# Mutations in an antibody Fv modelled against a Macrococcus glutaredoxin family protein

Target sequence: MKELTLLVGNQCGLCNDAKIQIALAQEDADFAVHEININSDAALEEQYFMSIPVLLHNDVVIQEGHIDFVTILEYLSEN

Starting Fv: VH: QVQLVQSGAEVKKPGASVKVSCKAFGYTFTTYYIHWVRQAPGQGLEWVGWILFKRGVTNYAQKFQGRVTMTRDTSISTAYMELSRLRSDDTAVYYCARGSLKRKDLGIWGQGTMVTVSS VL: DIQMTQSPSSVSASVGDRVTIACRASESIRKFLNWYQQRPGKAPQLLIYAASSLQSGVPSRFSGSGSGTDFTLTINSLQPEDFATYYCQQMYNTPYTFGGGTKLEIK

Modelled complex:
């Protein structure tokens, strides 16, 4: 079972939409998502503050900003 | 291609409710957001909310919270918007719109439904 | 809520002119800005998404630019069919607010 990481933040207009899209992908694929708030880590904040939400798998960025369930499923089918 | 067809014009009295329908035609109507946008006569566009068609999850602009209900019937590919406790300033054309799956946009629009609220 | 301010509210121009319409967001919306054309009595139609990307079927005389808070729609070589009202919309955060519109009148 793959585990993906979702980077979010306190000021994140797109993060709710990302969570909805992840839930849609989980209807059709078996994976877990670990959520990290970048505002709790200065290095993550510096690296990602303009990119959140960011969806990662083993340090590979699947998508950032707008996240859609089709892209998640395509990634999982190929990896 | 994908087309959104809305129900016909409605005339209502203050205090009543209206339910507008939006039927999707085409082969790609599955797990998309359906947005509702209204336009009062001579005015600009105002976003009302969205419904996630497959799951029925909704998000409403705060201005409409408590008066709007968005639903859908997946068996007939139809989304609905119901607005209650109508007032004269609810007079508007109500549009449904569908966004692209991979983009944040409203690429496909229904023809609009005129709702007139008058005493 | 994110406020979207369009300017000008109206503009008169001649066929062949270049027209520029501005849209400003009250806070950064990154590139999540759309432009729509609405002809009288018709539903809006998408022109530009993601600030600068041209929707399929839209003539190349339309272009968009900007990111963050300041955005521009440009129409090069204005045509008679471009008589319409133009709206920007942010889709960064709900409610997905529109600008007040810019009415383009052809002289």
């Amino acid at each position: 079972m793959k585990e993906l990481t979702l980077l979010v933040g306190n000021q994140c207009g797109l993060c709710n939409d990302a969570k909805i899209q992840i839930a849609l992908a989980q209807e059709d694929a078996d994976f877990a998502v670990h959520e990290i708030n970048i505002n709790s880590d200065a290095a993550l904040e510096e690296q990602y503050f303009m990119s959140i939400p960011v969806l990662l798998h083993n340090d590979v960025v699947i998508q950032e900003g707008h996240i859609d369930f089709v892209t998640i499923l395509e990634y999982l089918s190929e990896n | 291609q994908v087309q959104l067809v809305q129900s016909g014009a409605e005339v209502k009295k203050p205090g009543a409710s209206v339910k507008v329908s939006c039927k999707a035609f085409g082969y790609t109507f599955t797990t998309y957001y359906i947005h509702w946008v209204r336009q009062a006569p001579g005015q600009g566009l105002e976003w009302v909310g969205w419904i996630l068609f497959k799951r029925g999850v909704t998000n409403y602009a705060q201005k409409f919270q408590g008066r709007v209900t968005m639903t859908r019937d997946t068996s007939i590919s139809t989304a609905y918007m119901e607005l209650s406790r109508l007032r004269s300033d609810d007079t508007a054309v109500y549009y449904c719109a569908r966004g692209s799956l991979k983009r944040k946009d409203l690429g496909i629009w229904g023809q609009g439904t005129m709702v007139t609220v008058s005493s | 809520d994110i406020q979207m301010t369009q300017s000008p509210s109206s503009v008169s121009a001649s066929v062949g002119d270049r027209v520029t319409i501005a849209c400003r967001a009250s806070e950064s919306i990154r590139k999540f800005l759309n432009w729509y054309q609405q002809r009288p009595g018709k539903a809006p139609q998408l022109l530009i998404y993601a600030a600068s990307s041209l929707q399929s079927g839209v003539p190349s005389r339309f272009s968009g630019s900007g990111s963050g808070t300041d955005f521009t729609l440009t129409i090069n070589s204005l045509q008679p069919e471009d008589f319409a009202t133009y709206y920007c919309q942010q889709m960064y955060n709900t409610p997905y607010t529109f600008g007040g519109g810019t009415k383009l009148e052809i002289k």

The target was a glutaredoxin family protein from Macrococcus. Binder residues are marked VH or VL, and unmarked residues belong to the target. Numbering is sequential along each chain and follows no antibody scheme.

In the starting model, VH lay against the helical residues D17, I20, L24 and E27, while its CDR-H3 also reached the segment from H66 to E74. VL covered G13, L14 and the loops bearing I52 and G65. All structures and binding effects here are model predictions, and experiments might show otherwise.

## Trial 1: VH K102F

VH K102, in CDR-H3, rested against D68 and V70 and formed a salt bridge with E74. Relative to the starting design, the mutation made the predicted interaction much weaker. The variant could not be placed reliably on the target and was dropped. Phenylalanine probably suited this acidic patch poorly because it carries no positive charge.

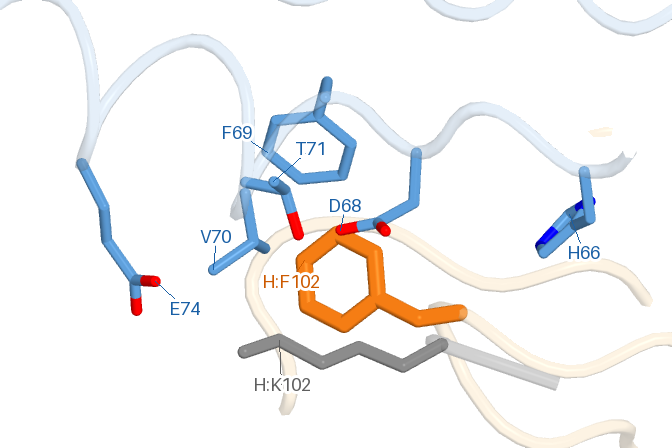
VH K102F is overlaid on the earlier pose near D68, V70 and E74, with the old side chain gray, the new one orange and target residues blue. Throughout, dashed lines are the polar contacts of just the one model drawn; the text goes by what most predictions agree on, which may be fewer bonds.

## Trial 2: VL N93D

VL N93, in CDR-L3, touched G13. The mutation greatly improved computed binding over the starting design, and the variant became the current lead. The aspartate still touched G13, and VH R55 gained a contact with F69. These contacts did not explain so large an effect, although a negative charge may be favored near G13, at the amino end of a helix.

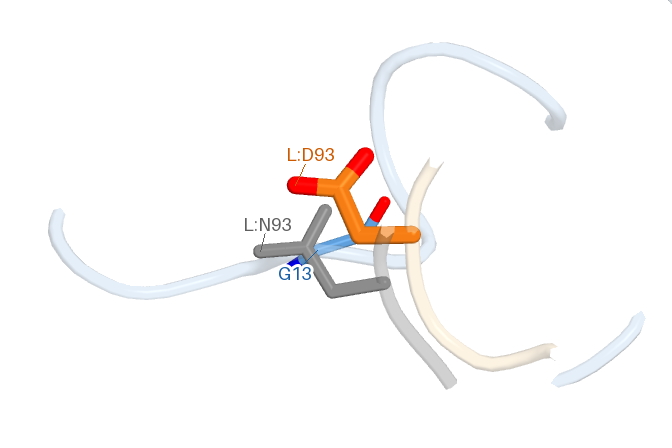
VL N93D is shown beside G13.

## Trial 3: VH L52V/VL R30L

VH L52, in CDR-H2, lay against L24, and VL R30, in CDR-L1, hydrogen-bonded to the backbone of M50 and I52. In this variant, the modelled hold on the target was much weaker than that of the current lead, which was kept. No dependable binding geometry emerged. Valine has a shorter reach than leucine, and a leucine side chain cannot replace arginine's hydrogen bonds, so either mutation could have been responsible.

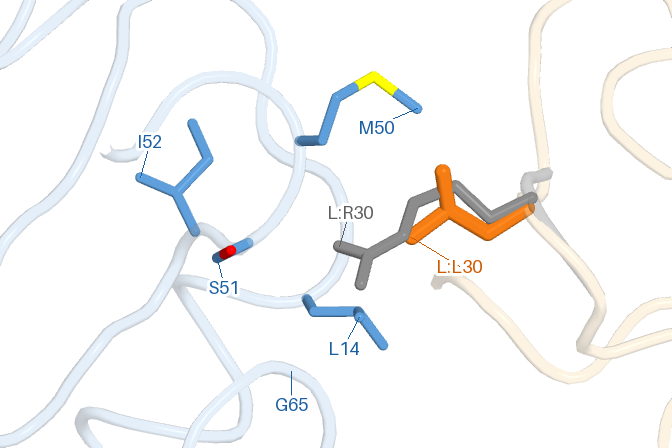
VL R30L is overlaid on the earlier pose near M50, S51 and I52.

## Trial 4: VH K102F

In the current lead, VH K102 lay against D68, formed a salt bridge with it and hydrogen-bonded to T71. The mutant was predicted to bind far less avidly than the lead and was discarded. Its placement was again uncertain. The lysine had an acidic partner in both backgrounds, which suggested that its charge mattered more than the exact pairing.

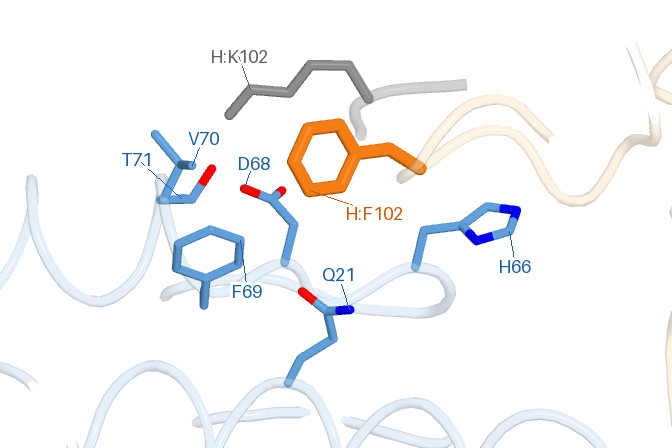
VH K102F is shown with D68, V70 and T71.

## Trial 5: VH T31D/VL F32Y

VH T31, in CDR-H1, contacted F69, and VL F32, in CDR-L1, contacted L14. Predicted binding of the double mutant was stronger than that of the current lead, and both mutations were carried forward. VH D31 only grazed F69, whereas VL Y32 preserved the aromatic contact with L14. The contacts offered no clear reason for the gain, and neither mutation was tested alone.

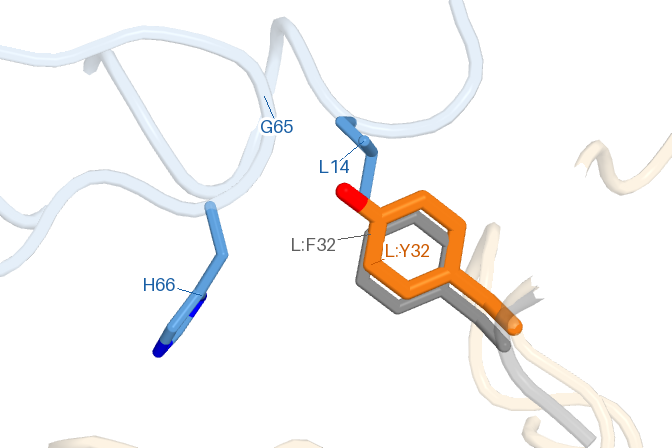
VL F32Y is shown with L14, G65 and H66.

## Trial 6: VH L101H

VH L101, in CDR-H3, nestled against F69 and V70, and its backbone hydrogen-bonded to H66. Relative to the current lead, the mutation weakened the modelled interaction and was not kept. Histidine retained those contacts and added D68, and VH L52 reached F69. However, packing was lost between VH W50 and I20 and between VH K102 and D68. The polar ring probably fitted the hydrophobic patch less well than leucine.

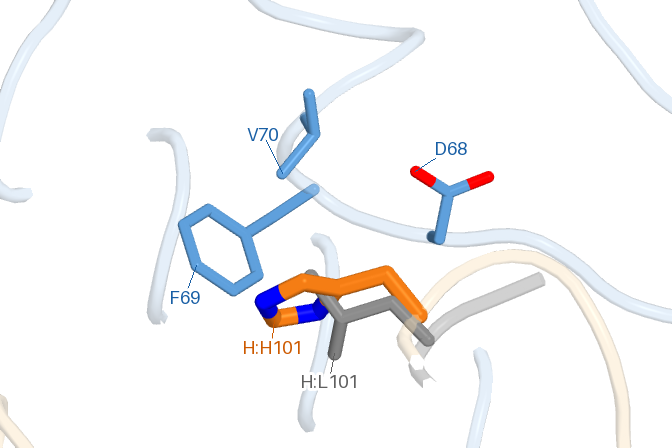
VH L101H is shown with D68, F69 and V70.

## Trial 7: VL Y32R

The ring of VL Y32 lay against L14. Arginine sharply reduced predicted binding, so the current lead stood. The model gave no trustworthy arrangement of the complex. A flexible, charged side chain was probably a poor substitute for the aromatic surface that both phenylalanine and tyrosine had offered L14.

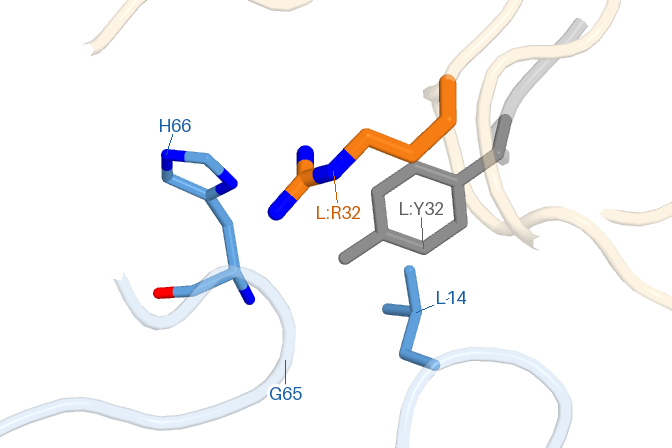
VL Y32R is shown with L14, G65 and H66.

## Trial 8: VH R55Y

VH R55, in CDR-H2, formed salt bridges with E27 and D28, hydrogen-bonded to the L24 backbone and lay along L24 and F69. With tyrosine here, the computed hold on the target was much weaker, and the current lead was retained. Tyrosine still touched L24 and F69 and hydrogen-bonded to D28, but the salt bridges and backbone bond disappeared, and VH L101 lost contact with V70. The missing charge was the likely cause.

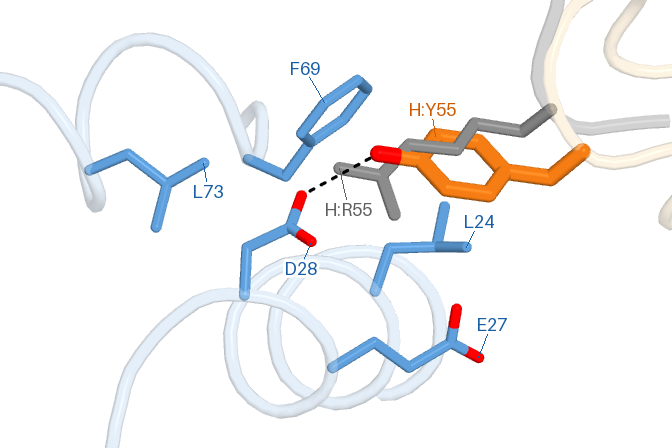
VH R55Y is shown with L24, E27, D28 and F69.

## Trial 9: VH S100N/L101K

In CDR-H3, VH S100 made no persistent target contact, while VH L101 touched F69 and V70 and bonded through its backbone to H66. The double mutant was predicted to bind far less avidly than the current lead and was set aside. Its orientation on the target was unresolved. Placing a charge against F69 and V70 was plausibly costly, although VH S100N might also have disturbed the loop.

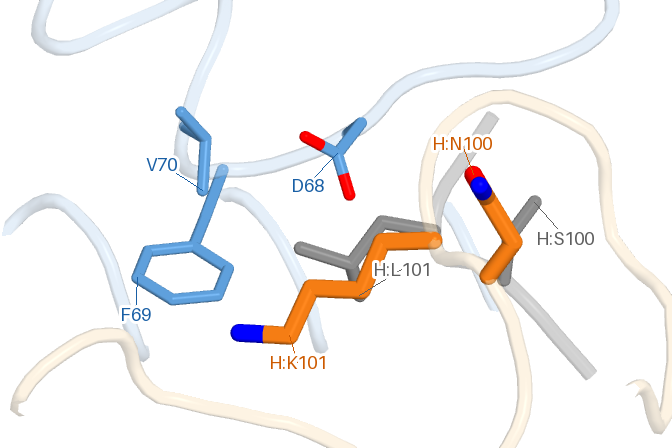
VH S100N/L101K is shown with D68, F69 and V70.

## Trial 10: VH R55P

VH R55 paired with E27 and D28 and also engaged L24 and F69. Modelled binding of the proline variant was much weaker than that of the current lead, which stayed in place. At this position, only packing against L24 survived. Like tyrosine, proline could not form the salt bridges, which probably contributed to the loss, and its ring may also have strained the loop.

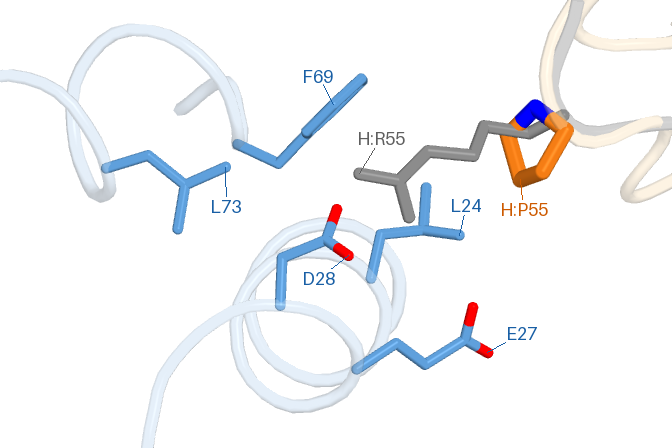
VH R55P is shown with L24, E27, D28 and F69.

## Trial 11: VL T94F

VL T94, in CDR-L3, had no consistent contact with the target. Relative to the current lead, the mutation strengthened the predicted interaction and was carried forward. Phenylalanine lay across N16, D17 and I20. In addition, VL D93 gained a hydrogen bond to N16, and VH L52 contacted F69. The larger ring probably covered helix surface that threonine could not reach.

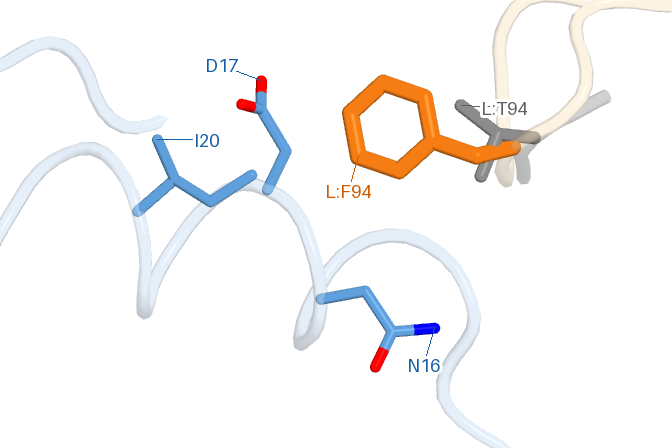
VL T94F is shown with N16, D17 and I20.

## Trial 12: VH K104Y/VL D93H

VH K104, in CDR-H3, touched L14 and H66 and formed a salt bridge with D17. VL D93 touched G13 and hydrogen-bonded to N16. In the double mutant, the predicted hold was much weaker than in the current lead, and neither mutation was kept.

VH Y104 contacted L14, D17 and H66 without the salt bridge, and VL H93 touched only G13. VL Y32 reached H66 and VL Y96 hydrogen-bonded to D17, but VH L52 lost L24 and F69, and VH L101 lost its backbone bond to H66. Removing either charge could have contributed, and the trial did not separate them.

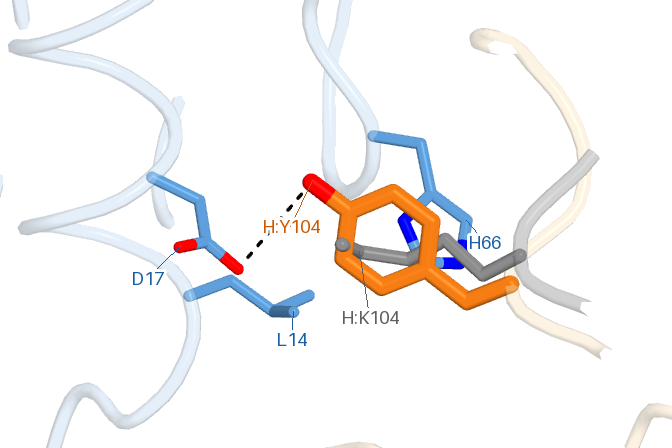
VH K104Y is shown with L14, D17 and H66.

## Trial 13: VL D93N

This mutation restored the starting residue in place of VL D93, which touched G13 and hydrogen-bonded to N16. The reversion greatly reduced computed binding, leaving the current lead unchanged. Asparagine made no lasting target contact. Because the two side chains are nearly the same size, this result and trial 2 both pointed to the negative charge as the useful feature.

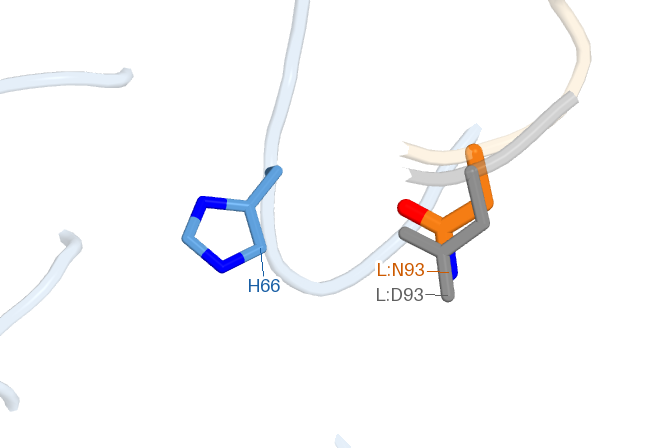
VL D93N is shown with H66, the old binder being overlaid on the new pose.

## Trial 14: VL Y92H

VL Y92, in CDR-L3, lay against G13 and L14, hydrogen-bonded to the G13 backbone and shared a backbone-to-backbone hydrogen bond with L14. The mutant was predicted to bind far less avidly than the current lead and was dropped. No reliable complex was obtained. The smaller, more polar ring may have failed to seat the loop against the start of the helix.

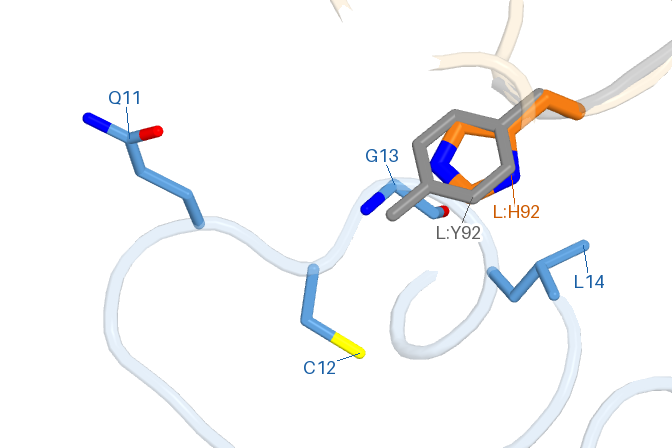
VL Y92H is overlaid on the earlier pose near Q11, C12, G13 and L14.

## Trial 15: VL R30Y/Y92Q

VL R30 hydrogen-bonded to the backbone of M50 and I52, and VL Y92 packed against and bonded to G13 and L14. Computed binding of this variant was much weaker than that of the current lead, which was retained. Its contacts could not be assigned with confidence. The result agreed with trial 14 in suggesting a need for tyrosine at VL position 92, but the share due to VL R30Y remained unknown.

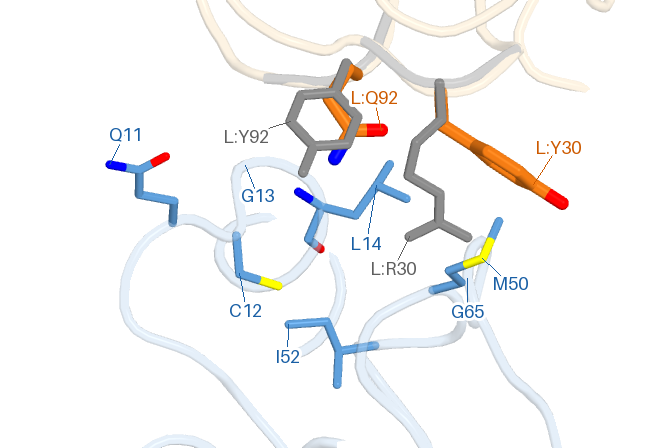
VL R30Y/Y92Q is overlaid on the earlier pose near G13, L14, M50 and I52.

## Trial 16: VH R55K

VH R55 formed salt bridges with E27 and D28, touched L24 and F69 and bonded to the L24 backbone. Lysine left the predicted interaction about as strong as that of the current lead, and arginine was kept. The salt bridges and packing persisted without the backbone hydrogen bond. Together with the tyrosine and proline results, this suggested that a long, positively charged side chain was the main requirement.

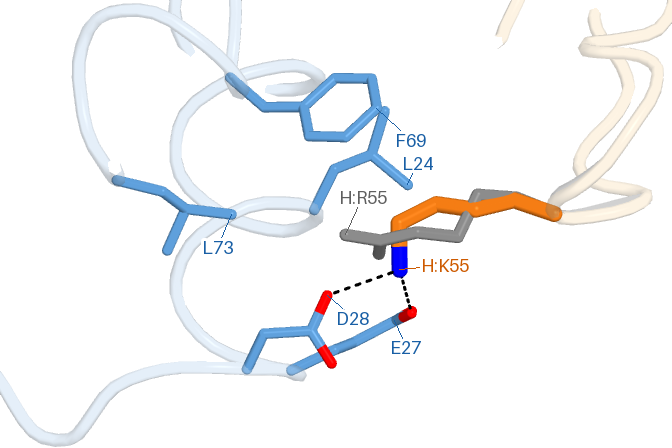
VH R55K is shown with L24, E27, D28 and F69.

## The design carrying VH T31D and VL F32Y/N93D/T94F

The best design overall came from trial 11. It was predicted to bind far more strongly than the starting Fv, and its interface was modelled with confidence.

Final Fv: VH: QVQLVQSGAEVKKPGASVKVSCKAFGYTFTDYYIHWVRQAPGQGLEWVGWILFKRGVTNYAQKFQGRVTMTRDTSISTAYMELSRLRSDDTAVYYCARGSLKRKDLGIWGQGTMVTVSS VL: DIQMTQSPSSVSASVGDRVTIACRASESIRKYLNWYQQRPGKAPQLLIYAASSLQSGVPSRFSGSGSGTDFTLTINSLQPEDFATYYCQQMYDFPYTFGGGTKLEIK

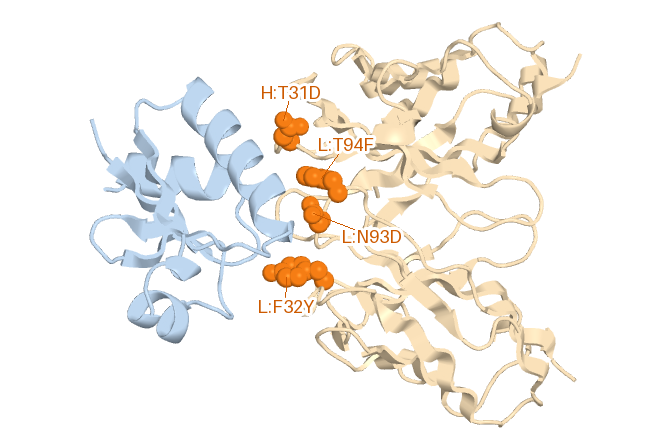
The whole final complex is shown with the target pale blue, the binder pale orange and side chains that differ from the start as orange spheres.

## What the predictions favored

On VH, the predictions favored long, positive side chains facing the target's acidic residues: arginine or lysine at VH position 55 for E27 and D28, and VH K102 for D68. VH K104 paired similarly with D17, although it was changed only in a double mutant. The nonpolar surface nearby was met by VH L101 on F69 and V70, VH L52 on L24 and F69, and the untested VH W50 on I20.

On VL, the predictions favored aromatic rings and an aspartate around the helix beginning at G13. VL Y92 engaged G13 and L14, VL D93 sat beside G13 and N16, and VL F94 covered N16, D17 and I20. VL Y32 supplied a ring against L14, though its benefit over phenylalanine was not separated from that of VH T31D. VL R30 bonded to the backbone of M50 and I52 but was never varied alone.

The predictions argued against removing the charge at VH positions 55 and 102 or VL position 93, placing polar or charged side chains at VH position 101, and exchanging VL Y32 for arginine or VL Y92 for a smaller polar residue.